A binder for this site on the bacteriophage Gp15 protein from Treponema has to deal with mixed chemistry: a helix on which nonpolar side chains lie among acidic ones, flanked by loops carrying both kinds of charge. Every structure and binding outcome described here was computed rather than measured.

Target sequence: MIDLTKAKLPEAIEVSGAFYRIHTDFRYFIRLGQVLSEKGTKPIDCDFMFIQELPPDKIAGIKALVAFMNPPHILPRKSKREDSGAPVLDYTIDADLIYAAFMQQYHINLSTEPLHWHQFSALLAGLRDTKLNDVIGFRLWENTSGKKDEYTRAMQQLHDAWEIEVKDDEEDAALAEFEAKLNGLQKKKKGKR

Starting minibinder, 83 residues: GNKIYGGIDFNDPRRIFLDFIYENFYEKYVKPNGGRITRYAQYIFDRLIRRVIRILERLPRFHFFIPFVRDFRDAVHEIFRNQ

The two are predicted to dock like this:
Amino acid sequence: MIDLTKAKLPEAIEVSGAFYRIHTDFRYFIRLGQVLSEKGTKPIDCDFMFIQELPPDKIAGIKALVAFMNPPHILPRKSKREDSGAPVLDYTIDADLIYAAFMQQYHINLSTEPLHWHQFSALLAGLRDTKLNDVIGFRLWENTSGKKDEYTRAMQQLHDAWEIEVKDDEEDAALAEFEAKLNGLQKKKKGKR
Amino acid sequence: GNKIYGGIDFNDPRRIFLDFIYENFYEKYVKPNGGRITRYAQYIFDRLIRRVIRILERLPRFHFFIPFVRDFRDAVHEIFRNQ
Repeated sequence: MIDLTKAKLPEAIEVSGAFYRIHTDFRYFIRLGQVLSEKGTKPIDCDFMFIQELPPDKIAGIKALVAFMNPPHILPRKSKREDSGAPVLDYTIDADLIYAAFMQQYHINLSTEPLHWHQFSALLAGLRDTKLNDVIGFRLWENTSGKKDEYTRAMQQLHDAWEIEVKDDEEDAALAEFEAKLNGLQKKKKGKR
Repeated sequence: GNKIYGGIDFNDPRRIFLDFIYENFYEKYVKPNGGRITRYAQYIFDRLIRRVIRILERLPRFHFFIPFVRDFRDAVHEIFRNQ
């Protein structure tokens, strides 16, 4: 959460009692998110976030980076019973929509202008009336009524068309096995009737 | 006497499909949560069903089975709404 009582946004993180300068541009944090989501990521893979000195405890450094990446917000209040659903935004898949939204609403060219991660995040959350907002709405849509009419069919089609597919190697392997089992079925004549 | 479609006993793909759903949806995402179907589990189920249907669409021998998968999906969606 941005602190409006301070003249500058934070440029360092505290790791085990010491402060370490980090890259704060949103591009670095998008890359950090990608690195952290990859299978087989090692602590050294996050060293690129530090400008001069590396924290000796790399795990503590990563925890501090993640805390900086995901600062707490007082509002909105979270529902006690709400679980995480499907992903609604991806900085790679939605890059064109995010670029267009920032240009449309703020006249900010994300390909050339530096933005602190907290600035970028606040502006992203403040977007309204953009194609990106529409797409997020399609991804969040659920047929809560159970109706099967023109409206719900159209919304289901939009939901399916815009859904972000998460890579899952175990799921891929299970589906390959499923297909192989189907292909292994032998043609049979009908047995007893 | 089970129904035969293009030389395939309907019960064979039915068993393969139900085992797949049990192993890759129920055991992984429902059973560990005490039988509660979270919003994440609902998302996973929908994704698995779409991917199964995409596989079946590529396999003309099994096009007859797609309606069963759709009916199964609709029945499970009713459970999601009544939970």

In the starting model, the binder's first helix laid Ile16, Phe17 and Phe20 against the target helix around Phe178, while its second helix paired arginines with target carboxylates.

## Design 1: I4E and R61F

In the binder's loops, Ile4 had no steady target contact and Arg61 grazed target Asn183. The predicted binding call for the pair was no change. Glu4 formed a salt bridge with target Lys189 and Phe61 rested on Gln186, contacts perhaps too exposed to add much. The starting design was kept.

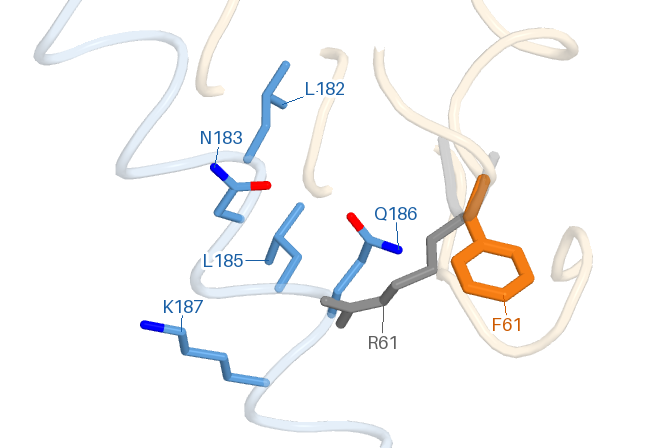
R61F near target Asn183 and Gln186, with the old side chain gray, the new one orange and target residues blue. In every panel, a dashed line is a polar contact in that particular model; a bond that most other predictions lack is treated as absent in the text.

## Design 2: G6A and R61L

Binder loop residue Gly6 had no lasting contact, and Arg61 only brushed target Asn183. In the prediction, these changes neither helped nor hurt binding. Ala6 found no partner, and Leu61 lay against target Gln186 as phenylalanine had. Neither was kept.

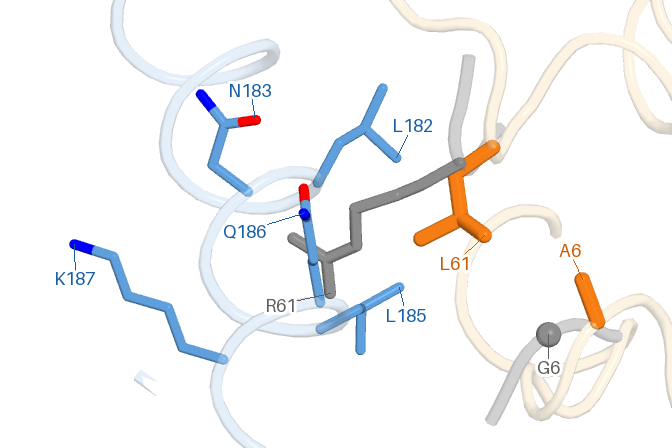
R61L and G6A, with target Asn183, Gln186 and Lys187.

## Design 3: G1A and R39K

The binder's terminal Gly1 had no steady contact, while Arg39, in its second helix, formed a salt bridge with target Glu142. As modelled, the pair was a non-event for binding and was dropped. Lys39 kept the bridge and added a backbone hydrogen bond to target Asp83, suggesting that either positive side chain could serve.

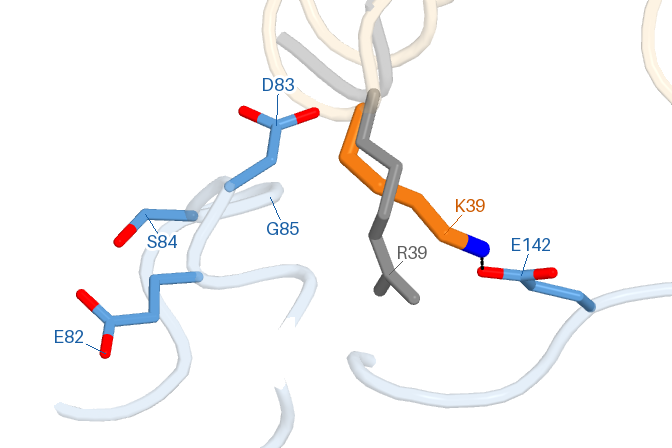
R39K beside target Glu82, Asp83, Ser84 and Glu142.

## Design 4: G1D and R54H

The binder's unengaged Gly1 changed along with second-helix Arg54, which had paired with target Glu165. The swap left an about equally good predicted binder and was not retained. Neither new residue held a target contact, so that salt bridge was probably dispensable.

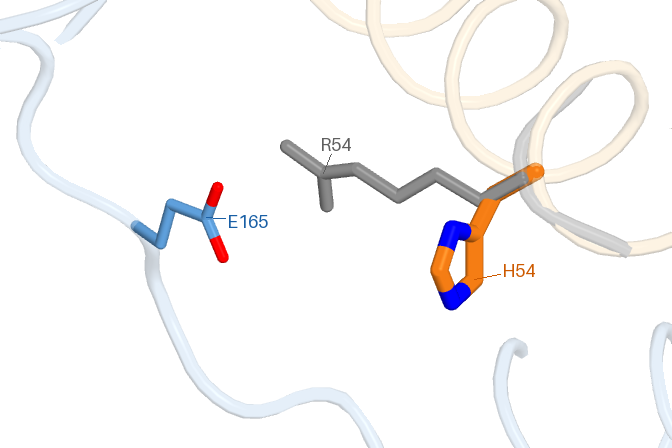
R54H with target Glu165.

## Design 5: L56V and D74S

Leu56, in the binder's second helix, skimmed target Leu182, and Asp74, in its third, paired with target Lys148. The computed call was no change in binding, so the starting design stayed. Val56 lightly touched target Phe178 and Leu182, and Ser74 gave up the salt bridge, apparently at little cost.

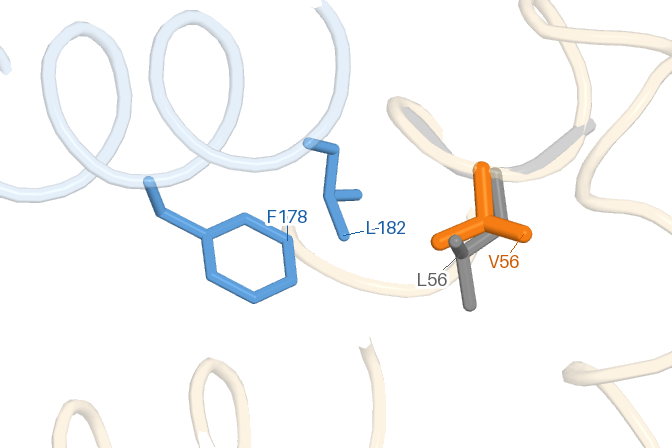
L56V beside target Phe178 and Leu182.

## Design 6: G6Q and I16L

Binder Gly6 lacked a partner, whereas first-helix Ile16 nestled among target Phe178, Lys181, Leu182 and Leu185. These changes neither helped nor hurt modelled binding and were set aside. Gln6 grazed target Lys187, and Leu16 kept the same neighbours, probably because it matches isoleucine in size and hydrophobicity.

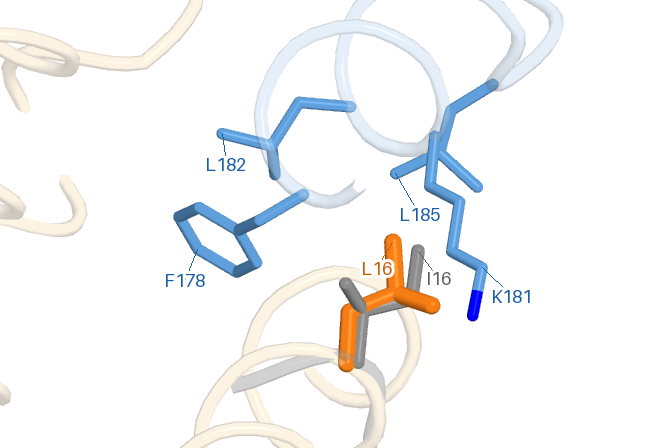
I16L among target Phe178, Lys181, Leu182 and Leu185.

## Design 7: L59F and R61I

In the loop after the binder's second helix, Leu59 brushed target Glu179, Leu182 and Asn183, and Arg61 brushed Asn183. The pair was a predicted non-event for binding, and the starting design remained the best design so far. Phe59 leaned on target Glu179 and Asn183, and Ile61 on Gln186. Binder Ile16 and Phe17 lost some packing, which may have offset these additions.

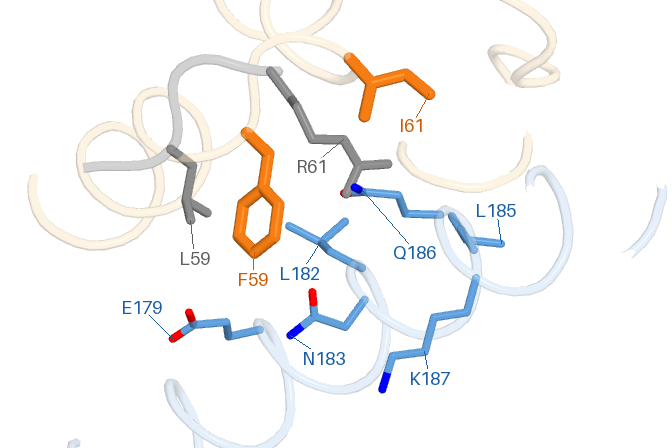
L59F and R61I near target Glu179, Asn183 and Gln186.

## Design 8: K3S and I4D

Neither Lys3 nor Ile4, in the binder's opening loop, had a steady target contact. Swapping in the pair gave a stronger predicted binder, and both changes were carried forward. Ser3 only grazed target Lys188 and Asp4 had no partner, so their contacts did not explain the gain. A more negative loop may have suited the target's lysine-rich tail. Elsewhere, binder Arg50 gained a salt bridge with target Asp160.

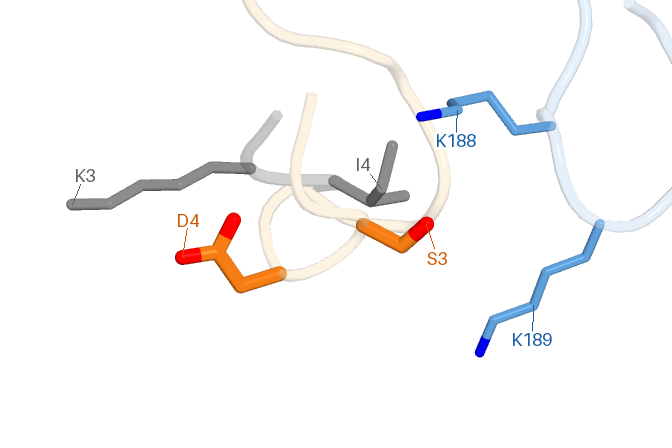
K3S and I4D near target Lys188 and Lys189, with the old binder laid onto the new pose.

## Design 9: G6D and N24F

Binder Gly6 now brushed target Lys187, and first-helix Asn24 brushed target Ala174. The predicted binding call was a loss against design 8, which was kept. Asp6 still only skimmed target Lys187, while Phe24 pressed against Glu170, Glu171 and Ala174. The ring may have shielded those carboxylates from water, though binder Arg50 also lost its bridge to target Asp160, and neither change was tried alone.

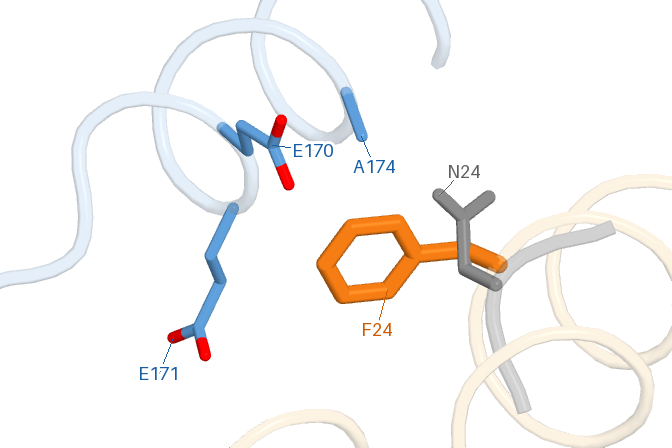
N24F beside target Glu170, Glu171 and Ala174.

## Design 10: R50K and L59K

Arg50, in the binder's second helix, formed salt bridges with target Asp160 and Glu163, and loop residue Leu59 lay on target Leu182. Together the changes helped predicted binding, making this the best design so far. Lys50 kept both bridges, while Lys59 added a salt bridge to target Glu179 and a hydrogen bond to Asn183. That polar pairing was a plausible source of the gain, but the credit could not be divided.

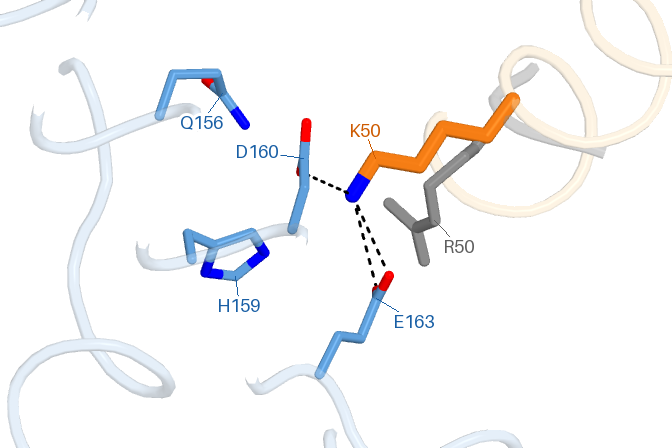
R50K with target Gln156, His159, Asp160 and Glu163.

## Design 11: Y43F and K50R

In the binder's second helix, Tyr43 rested on target Gly85 and Ala86, and Lys50 paired with target Asp160 and Glu163. As modelled, the changes were a large loss for binding and were discarded. Phe43 lay against target Ala86, Pro87 and Glu163, and Arg50 kept both bridges. Removing the hydroxyl may have left the ring less suited to its partly polar surroundings, although the return to arginine could also have contributed.

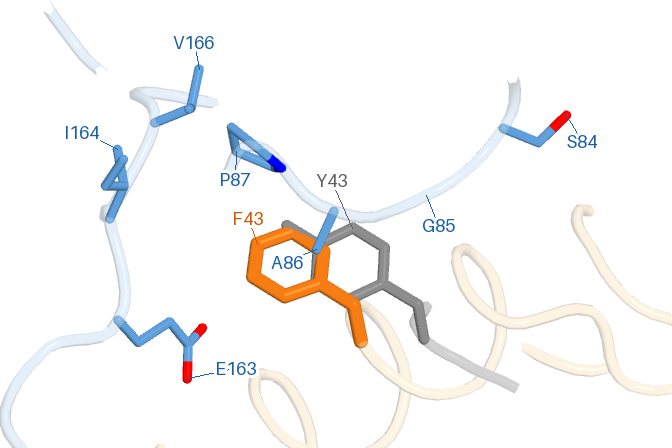
Y43F near target Gly85, Ala86, Pro87 and Glu163.

## Design 12: D12S and R51Y

Asp12, in the binder's first helix, touched target Leu185. Second-helix Arg51 formed salt bridges with target Glu171 and Asp172 and lay along Leu175. The swap left a much weaker predicted binder, so design 10 stayed. Both new residues kept their leucine contacts, but Tyr51 traded the bridges for a hydrogen bond to target Glu165. Losing positive charge at this acidic patch was a likely cause, though D12S could not be excluded.

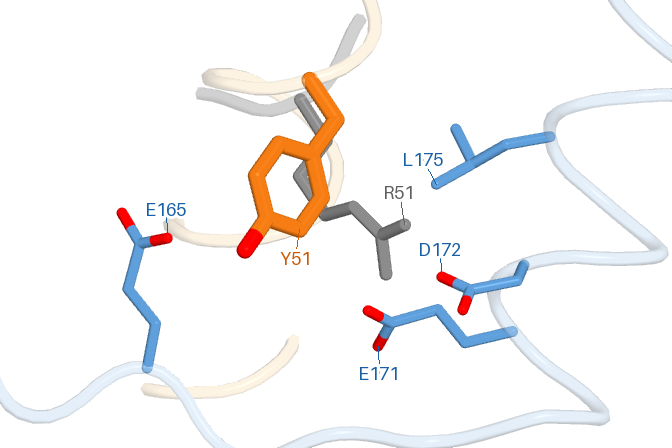
R51Y with target Glu165, Glu171, Asp172 and Leu175.

## Design 13: K50N and F62Y

Binder Lys50 paired with target Asp160 and Glu163, and loop residue Phe62 covered target Leu182 and Leu185. The computed binding call was no change, and neither was adopted. Asn50 hydrogen-bonded to target Glu163 and the Asp160 backbone. Tyr62 kept its packing, reached target Gln186 and hydrogen-bonded to the Leu182 backbone. These contacts may have made up for the lost salt bridges.

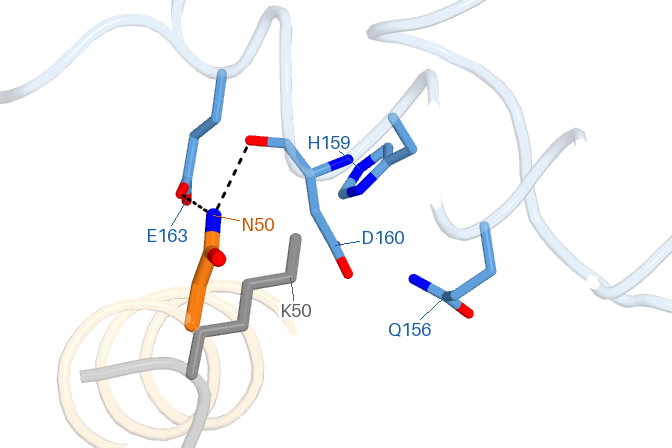
K50N with target Gln156, His159, Asp160 and Glu163.

## Design 14: P13I and K50Y

Pro13, in the binder's first helix, grazed target Leu182 and Leu185, while Lys50 held target Asp160 and Glu163. These changes badly hurt predicted binding and were dropped. Ile13 met target Leu182, and Tyr50 lay against target Ala86, Pro87 and Glu163, hydrogen-bonding to His159 and Glu163. The binder shifted, and its Arg36 and Thr38 lost hold of target Glu82. Either the bulky ring or the removal of proline's backbone constraint may have disturbed the fit.

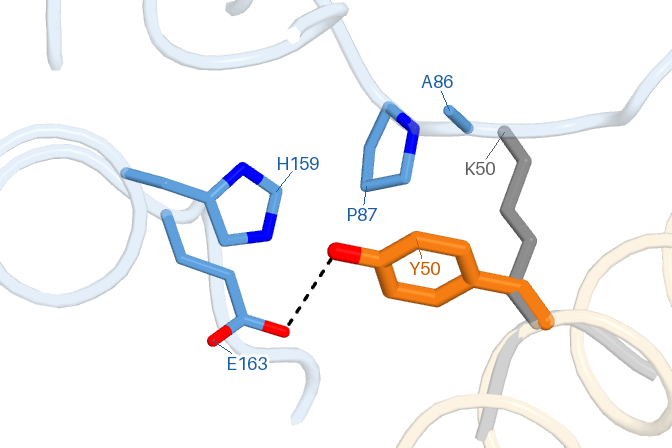
K50Y near target Ala86, Pro87, His159 and Glu163, with the old binder laid onto the new pose.

## Design 15: D9Q and D12F

Binder loop residue Asp9 brushed target Lys188, and Asp12 sat against target Leu185. The pair was a large predicted loss for binding and was not kept. Gln9 had no steady contact and Phe12 still met target Leu185, which hardly explained so large a drop. Negative charge near the target's basic tail may have mattered, and contacts with target Glu82 were also lost.

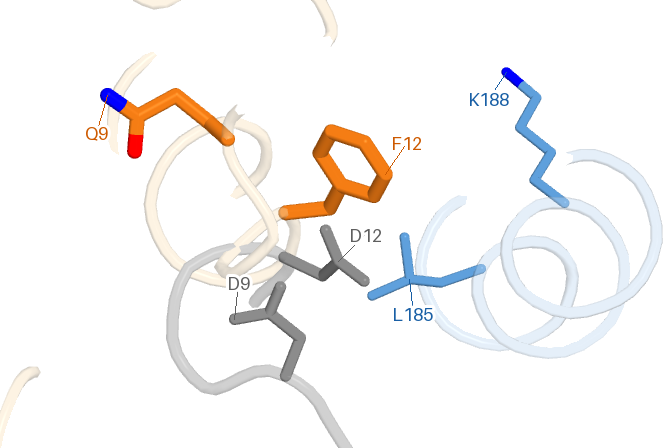
D12F and D9Q with target Leu185 and Lys188.

## The final design and what the predictions favor

The best overall was design 10, which carried K3S, I4D, R50K and L59K. Its interface was modelled with confidence, and it was predicted to bind far better than the starting design.

Final sequence: GNSDYGGIDFNDPRRIFLDFIYENFYEKYVKPNGGRITRYAQYIFDRLIKRVIRILERKPRFHFFIPFVRDFRDAVHEIFRNQ

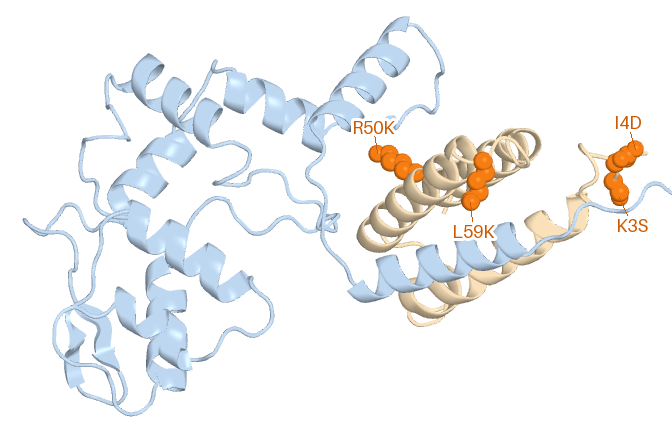
The final complex, with the target pale blue, the binder pale orange and side chains that differ from the start as orange spheres.

The predictions favor a nonpolar patch bordered by complementary charges. Binder Ile16, Phe17, Phe20, Val52, Ile55 and Phe62 covered the target helix from Ala174 to Leu185. Of these, only positions 16 and 62 were varied, and both accepted similar side chains. Positive residues at binder positions 39, 47, 50, 51, 58 and 59 met target carboxylates, although asparagine was tolerated at 50 alongside F62Y. The models also favor an acidic opening stretch of the binder near the target's lysine-rich tail.

Because changes came in pairs, what to avoid remains an inference. The predictions argue against aromatic rings at binder positions 24, 50 and 51, which face acidic target residues, and against giving up Asp9, Asp12, Pro13 or the Tyr43 hydroxyl. Nonpolar side chains at binder position 61 brought no predicted benefit.